# Side-chain replacements in a minibinder against a Toprim subdomain protein

The target, a Toprim subdomain protein from Methanomassiliicoccales, or possibly one domain of it: MNDDERLRRLDEILDRIQSMSSDHVILVEGKNDRRSLLDLNLSLDTIEVQRDGGPLRAAEMVYESGKKAIILTDWDDRGDRLAKDLSEQLSALCISYDMNIRKDLRDICIKDIKDVESLHSLYVRLERNVL

The starting minibinder, 76 residues long: SREEIRRKIERLEEDLESAQGRVAQYVLDVAYLREKGDSEEPRAMLANVKRHHVDTQADVVVTKAKLAAARAELAQ

Co-folded model of the target and the binder:
């Protein structure tokens, strides 16, 4: 997949996240991940799982919001474990959650980055290479 | 090389600290969920926490063993 196609697909995924913002909360690991999403011009409710008492408390916060969830943790072993833990706690509360965003981003990004906090810098690099 | 082993040790130390922190949090989560009562939702969440607690305790044991081995390798 060349950089033109990667950038186009990345734009499509970011647009999809933004379209989900009215009824979804996005779950990221920490503040640097939140920062990266803000730099990508995404505006939606965000929960930093590491700051707010782990997967149990994060799932309760989603429940209190009345919204669905997007799970977007890093693509390393710890991020995979966290995503599974979050999905299980959300399921225990009967909350719908999306993991397709995380999978689709991984497919674009994994050769270059393994963390969400680097997503904005990857976007800038791809954008520069296309011009 | 010695620098590669030192980096491995640093990563293992971070992994251990993280796993130990998660174990401590799971203990608190069990206590919290037991106070919420016996309804279906707290019971399901409690079962999740108990399973992760056991798995993470095993991770602590494995990580400590890897750390001991890496420290021994650095010494020789």
């Amino acid at each position: 997949m060349n950089d033109d196609e990667r950038l186009r697909r990345l734009d499509e995924i970011l647009d999809r996240i933004q379209s989900m913002s009215s009824d979804h909360v996005i779950l990221v690991e920490g503040k640097n991940d939140r920062r990266s999403l803000l730099d990508l011009n995404l505006s939606l409710d965000t929960i930093e799982v590491q700051r707010d008492g782990g997967p149990l408390r994060a799932a309760e916060m989603v429940y209190e919001s009345g919204k669905k969830a997007i799970i977007l943790t890093d693509w390393d072993d710890r991020g995979d474990r966290l995503a599974k833990d979050l999905s299980e706690q959300l399921s225990a509360l009967c909350i719908s959650y999306d993991m397709n965003i995380r999978k689709d981003l991984r497919d674009i990004c994994i050769k270059d980055i393994k963390d969400v906090e680097s997503l904005h810098s990857l976007y800038v690099r791809l954008e520069r290479n296309v011009l | 090389s010695r620098e590669e082993i030192r980096r491995k040790i640093e990563r293992l130390e971070e992994d251990l600290e993280s796993a130990q922190g998660r174990v401590a949090q799971y203990v608190l989560d069990v206590a919290y969920l037991r106070e919420k009562g016996d309804s279906e939702e707290p019971r399901a969440m409690l079962a999740n926490v108990k399973r992760h607690h056991v798995d993470t305790q095993a991770d602590v044991v494995v990580t400590k063993a890897k750390l001991a081995a890496a420290r021994a390798e650095l010494a020789q």

The site was largely helical. On the target, L56, A92 and L93 offered a nonpolar surface, with E60 and Q89 alongside and a loop carrying G53 and G54 nearby. The site also took in an acidic pair, D85 and E88, and a basic pair, R78 and R81.

The binder met this surface with two helices. From the first, D29 and L33 rested on target L56, while Y26 and Y32 hydrogen-bonded to target D85 and E60, respectively. From the second, A44 and M45 lay against the nonpolar surface, and N48, R51 and H52 made polar contacts along the target stretch from D85 to Q89.

Structures and outcomes alike were computed, not measured, so every verdict on binding was a prediction. Each trial was built on, and compared with, the best design so far, called the reference.

## Trial 1: D29M

With D29M in place, the binder was predicted to hold the target more loosely. The aspartate, on the first helix, had rested against target L56. Methionine might seem the more natural partner for a leucine, but the variant could not be placed reliably on the target. The longer side chain may have lacked room.

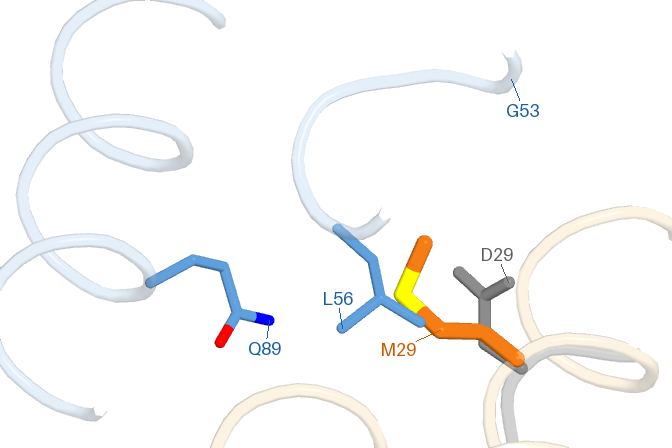
D29M laid onto the earlier pose, with the old side chain gray, the new one orange, and target G53, L56 and Q89 blue. In every panel, a dashed line is a polar contact in that particular model; the description keeps to bonds found in a majority of the models.

## Trial 2: Y32K

The modelled interaction between the target and the Y32K variant suffered. Binder Y32 had both leaned on target E60 and hydrogen-bonded to it. Lysine could in principle have paired with that carboxylate, yet no dependable complex emerged, suggesting that a flexible positive charge was a poor substitute for the phenol.

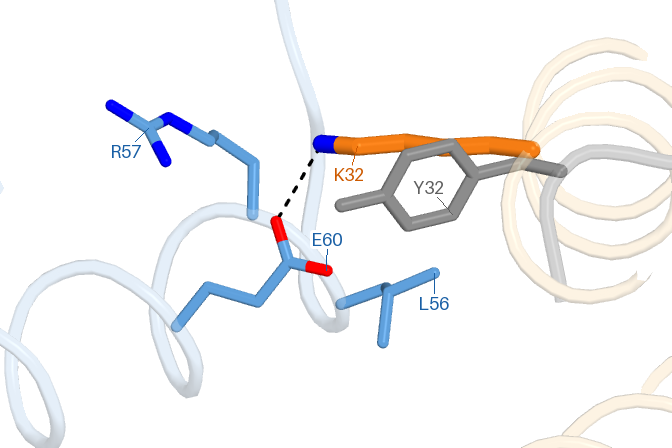
Y32K beside target L56, R57 and E60.

## Trial 3: R22L

R22L did essentially nothing to predicted binding, and it was not kept. The first-helix arginine had sat near the like charge of target R81, whereas the leucine found no lasting partner. Elsewhere, binder M45 gained a backbone hydrogen bond to target Q89, and binder A44 came away from target A92. Any relief of repulsion apparently brought no net benefit in this design.

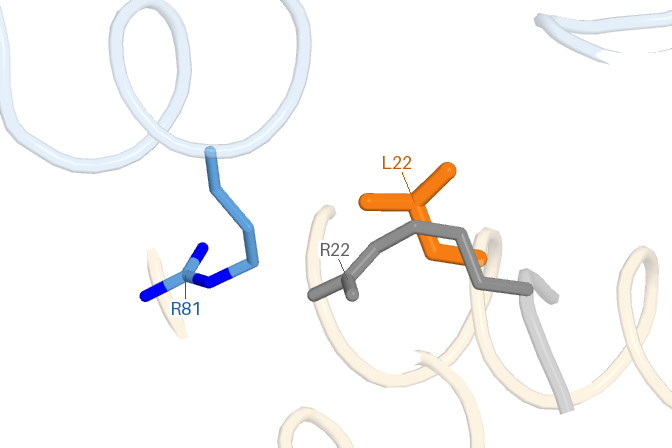
R22L with target R81.

## Trial 4: Y32E

Once Y32E was introduced, the binder was expected to bind more weakly. The tyrosine that had donated a hydrogen bond to target E60 gave way to a carboxylate, and the binding mode became uncertain. Repulsion between the acids may have compounded the loss of the phenol.

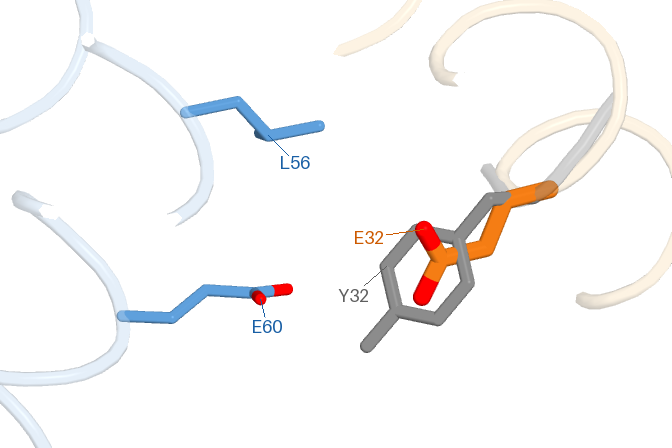
Y32E superimposed on the earlier pose, with target L56 and E60.

## Trial 5: M45T

The M45T variant had a poorer computed interaction with the target. From the second helix, the methionine had reached target L56, Q89 and L93 together. Threonine is short, polar and branched at the beta carbon, so it probably could not span that surface, and the variant had no well-defined position on the target.

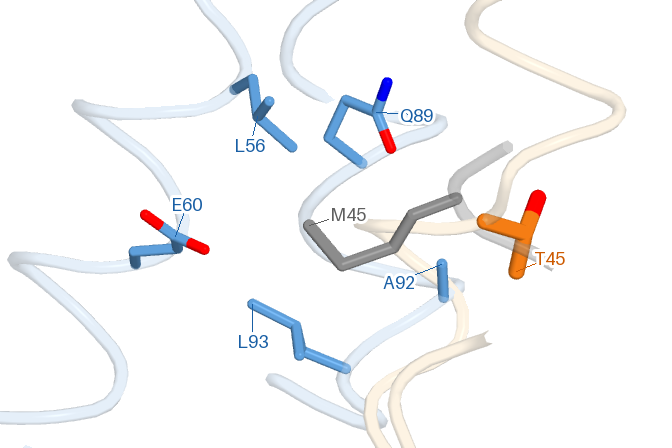
M45T laid onto the earlier pose among target L56, E60, Q89, A92 and L93.

## Trial 6: Y26R and N48S

Together, Y26R and N48S reduced predicted binding relative to the reference. Binder Y26 had hydrogen-bonded to target D85. On the other helix, N48 had hydrogen-bonded to the backbone of target E88 and to Q89, against which it also lay. The variant gave no trustworthy complex. Serine may have been too short, or arginine a poor stand-in for the ring, but neither replacement was tested alone.

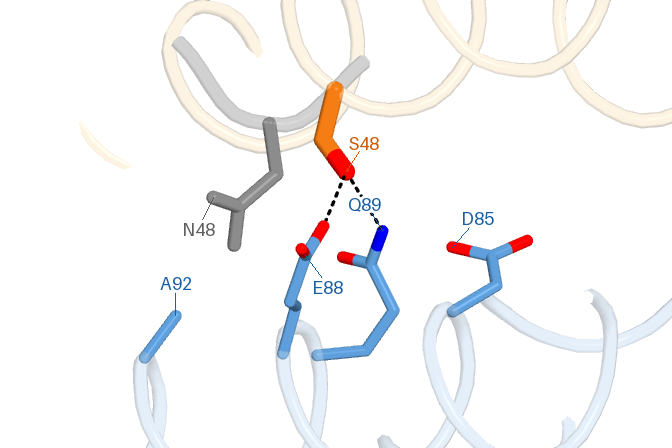
N48S with target D85, E88, Q89 and A92.

## Trial 7: M45I

Carrying M45I, the binder was predicted to grip the target less tightly. Isoleucine preserved the nonpolar character of the methionine that had lain across target L56, Q89 and L93, but the binder no longer settled convincingly on the site. Shape therefore seemed to matter, since isoleucine carries its bulk near the backbone and has less reach.

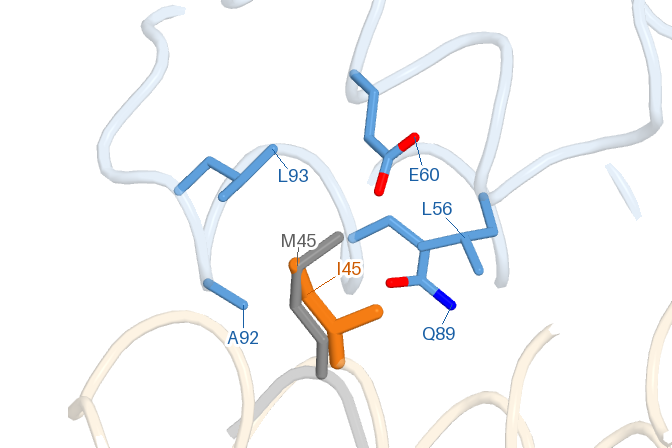
M45I among target L56, E60, Q89, A92 and L93.

## Trial 8: M45H

The modelled interaction with the M45H variant weakened. No reliable arrangement replaced the methionine's contacts with target L56, Q89 and L93. Histidine avoids beta branching, but its rigid, polar ring was presumably ill suited to the leucines, against which a flexible thioether chain could mould itself.

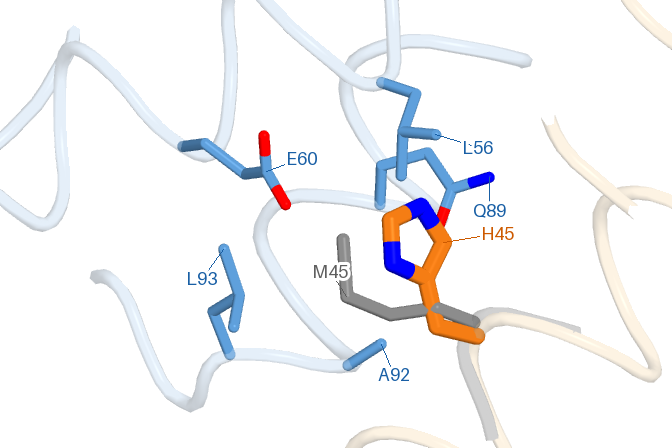
M45H superimposed on the earlier pose, with target L56, E60, Q89, A92 and L93.

## Trial 9: Y32F

The effect of Y32F was to lower predicted binding. Phenylalanine kept the ring that had leaned on target E60 and removed only the hydroxyl, yet the placement of the binder became doubtful. Taken with the lysine and glutamate results, this suggested that the position needed a hydrogen-bond donor held in place by a ring.

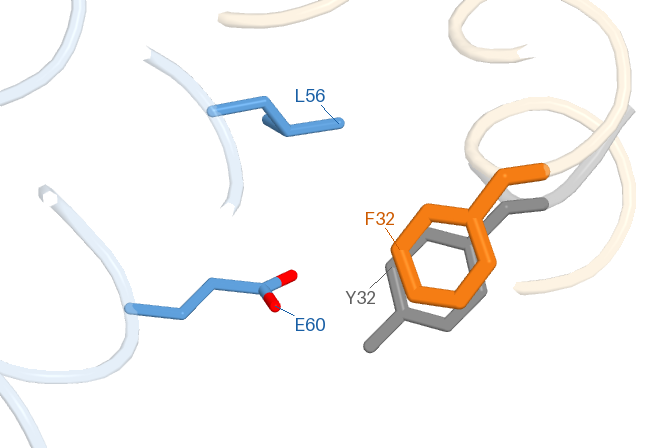
Y32F beside target L56 and E60.

## Trial 10: Q25A and A44S

With Q25A and A44S both made, the binder was expected to bind more loosely. Q25, on the first helix, had only grazed target G53, while A44, on the second, had sat against target A92. Modest as these contacts looked, the variant had no clear binding mode. They did not readily explain the loss, and it could not be assigned to either replacement.

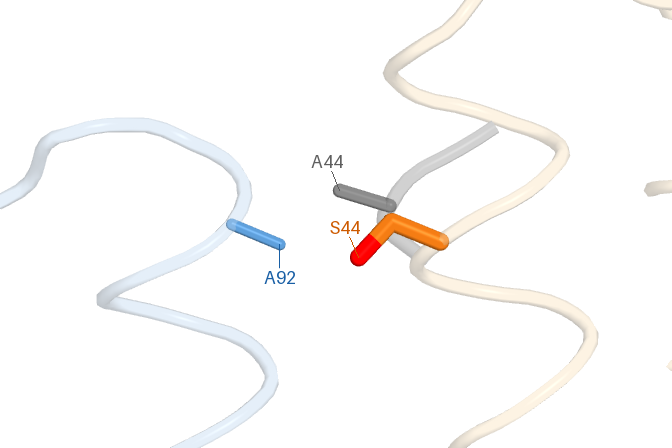
A44S with target A92.

## Trial 11: S18D

The predicted interaction between the target and the S18D variant benefited. The serine, on the first helix, had just brushed target R78. Aspartate formed salt bridges with both R78 and R81, and binder R22 now lay against target R81. A carboxylate plausibly suited this basic patch better than a neutral hydroxyl did. This variant replaced the starting design as the reference.

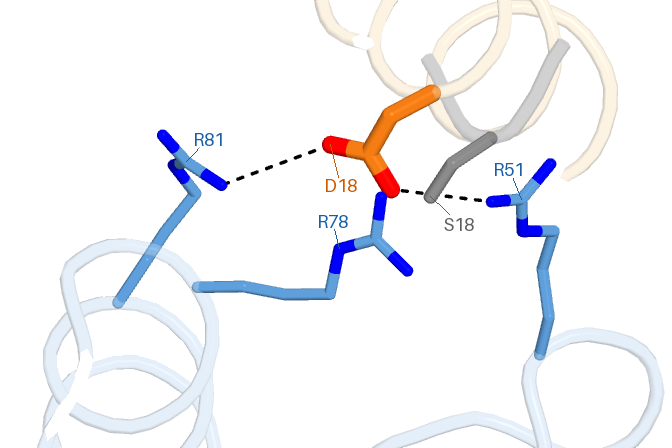
S18D with the target's R51, R78 and R81.

## Trial 12: M45I

Relative to the new reference, M45I sharply reduced computed binding. The methionine had still been bridging target L56, Q89 and L93, and with isoleucine the complex was poorly defined. The aspartate at binder position 18 evidently could not make up for a change of shape on the second helix.

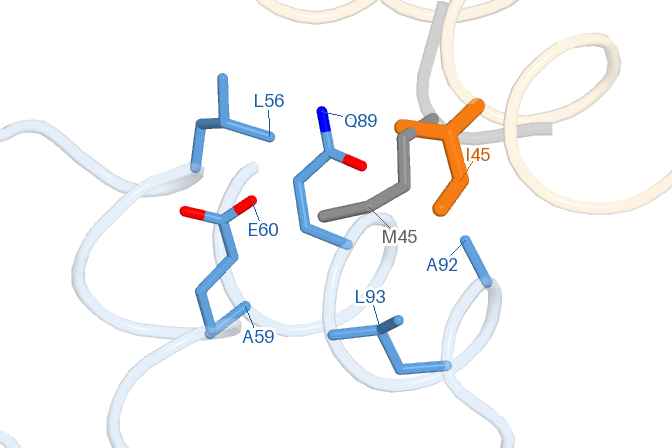
M45I laid onto the earlier pose among target L56, A59, E60, Q89, A92 and L93.

## Trial 13: E41A and T56D

Once E41A and T56D were introduced, the binder was predicted to bind more tightly. Both lay on the second helix. E41 had pressed against target L93, whereas the alanine only skimmed target A92. T56 had lacked a steady partner, but the aspartate formed a salt bridge with target R81, as did binder D59. In exchange, binder D18 and R22 gave up their salt bridge and packing, respectively, with R81.

Taking a charge off a leucine and offering an acid to an arginine both made chemical sense, but their contributions could not be separated. Both replacements joined S18D in the reference.

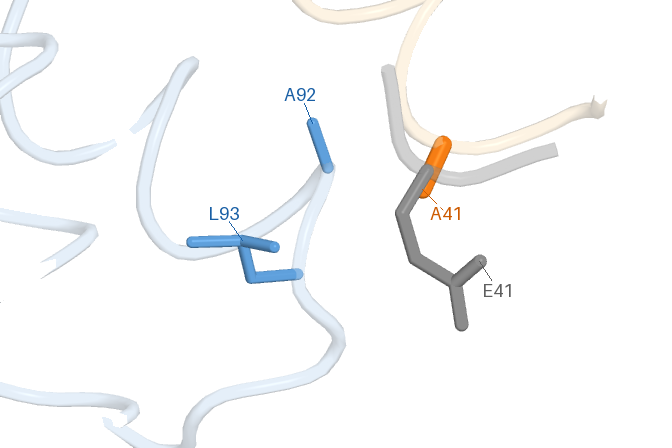
E41A beside target A92 and L93.

## Trial 14: V49M

The modelled interaction with the V49M variant suffered. The valine, on the second helix, had made only glancing contact with target L56 and Q89, and methionine sat more fully against L56. The contacts did not explain the decline, though the cost of ordering a longer side chain may have contributed. Valine stayed.

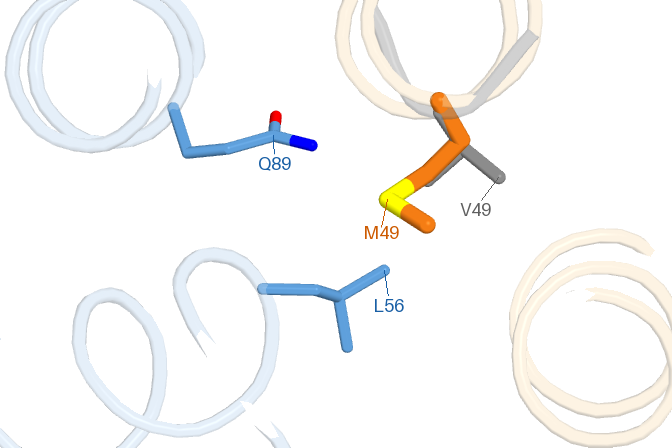
V49M with target L56 and Q89.

## Trial 15: M45I

On this reference, M45I cut predicted binding severely. The methionine had been lying against target L56, E60 and L93, with a backbone hydrogen bond to Q89, and the isoleucine variant could not be positioned with any assurance. The same direction of effect in three backgrounds argued for a local need for a long, unbranched side chain.

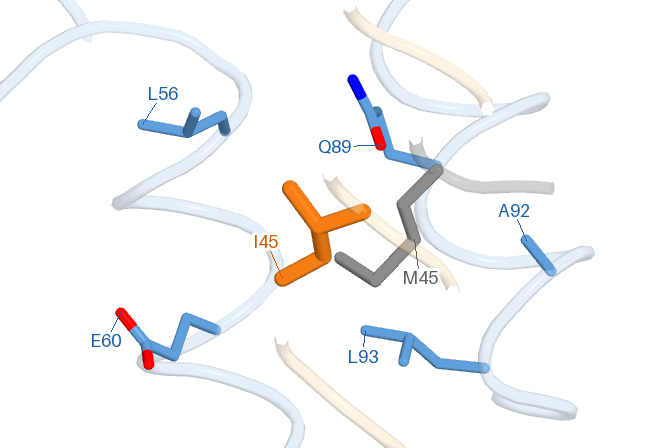
M45I with target L56, E60, Q89, A92 and L93.

## Trial 16: D29F

With D29F in place, the binder was expected to hold the target far more loosely. The aspartate had still rested on target L56, and phenylalanine left no credible binding mode. Both larger, nonpolar residues tried here had thus fared poorly. Crowding was one possible reason, but each also removed the carboxylate, so size and charge could not be told apart.

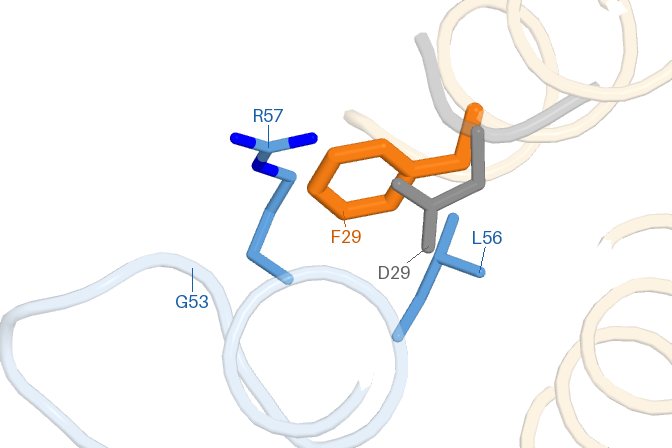
D29F superimposed on the earlier pose, with target G53, L56 and R57.

## Trial 17: R22L

The predicted interaction between the target and this R22L variant benefited greatly. Binder R22 had been close to the positive charges of both target R78 and R81. Leucine removed that conflict and lightly touched target Q50, G54, P55 and R78. Elsewhere, binder R11 gained a salt bridge with target D74 and binder D18 settled against target Q50, although binder D56 came near the like charge of target D85.

The same replacement had been neutral in trial 3, before S18D, E41A and T56D were present. Those changes may have seated the binder so that its arginine was more costly beside the basic patch. R22L was carried into the reference.

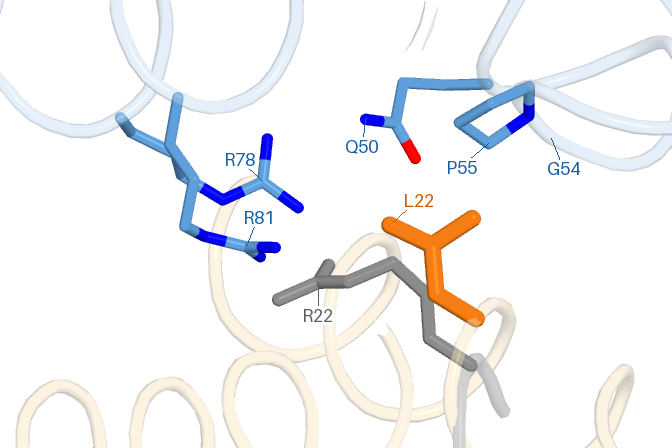
R22L among target Q50, G54, P55, R78 and R81.

## Trial 18: V49L

V49L made essentially no difference to computed binding. In this reference the valine already lay against target L56, and leucine did the same. The extra carbon apparently added nothing useful, so valine was retained.

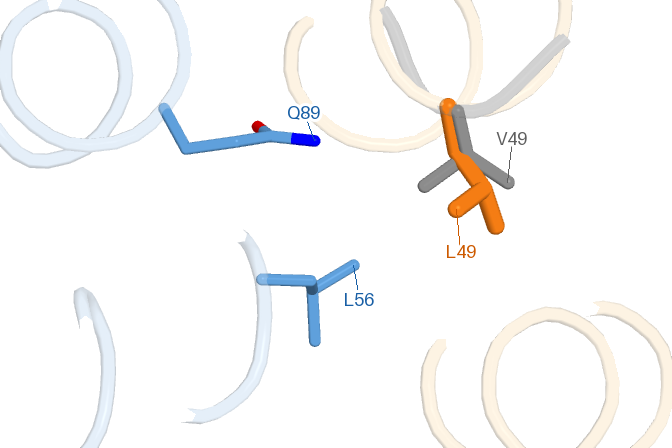
V49L beside target L56 and Q89.

## The design with S18D, R22L, E41A and T56D

The best design of the series was the one from trial 17: SREEIRRKIERLEEDLEDAQGLVAQYVLDVAYLREKGDSEAPRAMLANVKRHHVDDQADVVVTKAKLAAARAELAQ

It was predicted to bind far better than the starting design, and its interface was modelled with confidence.

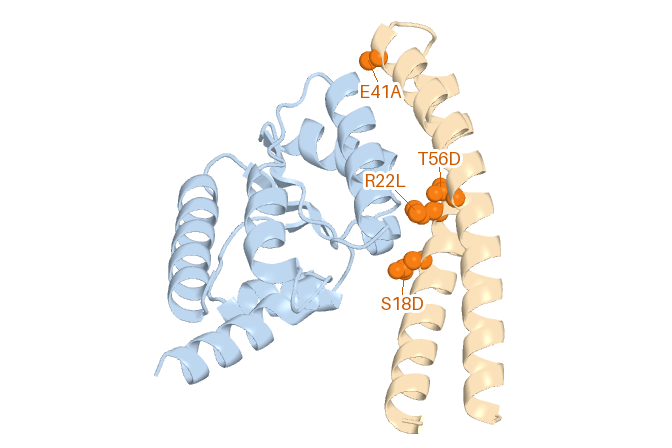
The whole final complex, with the target pale blue, the binder pale orange, and the side chains changed by S18D, R22L, E41A and T56D as orange spheres.

## What this target wanted from a binder

Around target L56, L93 and E60, the predictions favored a close match of shape. Binder position 45 did best with long, flexible methionine, ahead of threonine, isoleucine and histidine. Position 32 favored tyrosine, apparently for both its ring and its hydrogen bond to target E60. Binder D29, L33 and V49 completed the contacts with target L56. Added nonpolar bulk there was best avoided: methionine and phenylalanine at 29 and methionine at 49 lowered predicted binding, and leucine at 49 was merely tolerated.

Along target D85, E88 and Q89, the best model kept hydrogen bonds from binder N48 and H52 and a salt bridge from binder R51. None was tested alone, though the paired change at binder positions 26 and 48 was unfavorable, as was the one at 25 and 44.

Near target R78 and R81, the predictions favored acids on the binder. In the final complex, binder D56 and D59 supplied the salt bridges there, while D18 lay against target Q50 and binder R11 paired with target D74 and E117. Aspartate at 56 was favored jointly with alanine in place of glutamate at 41. With those residues and D18 present, the predictions strongly favored a neutral leucine at binder position 22 over an arginine facing the target's own positive charges.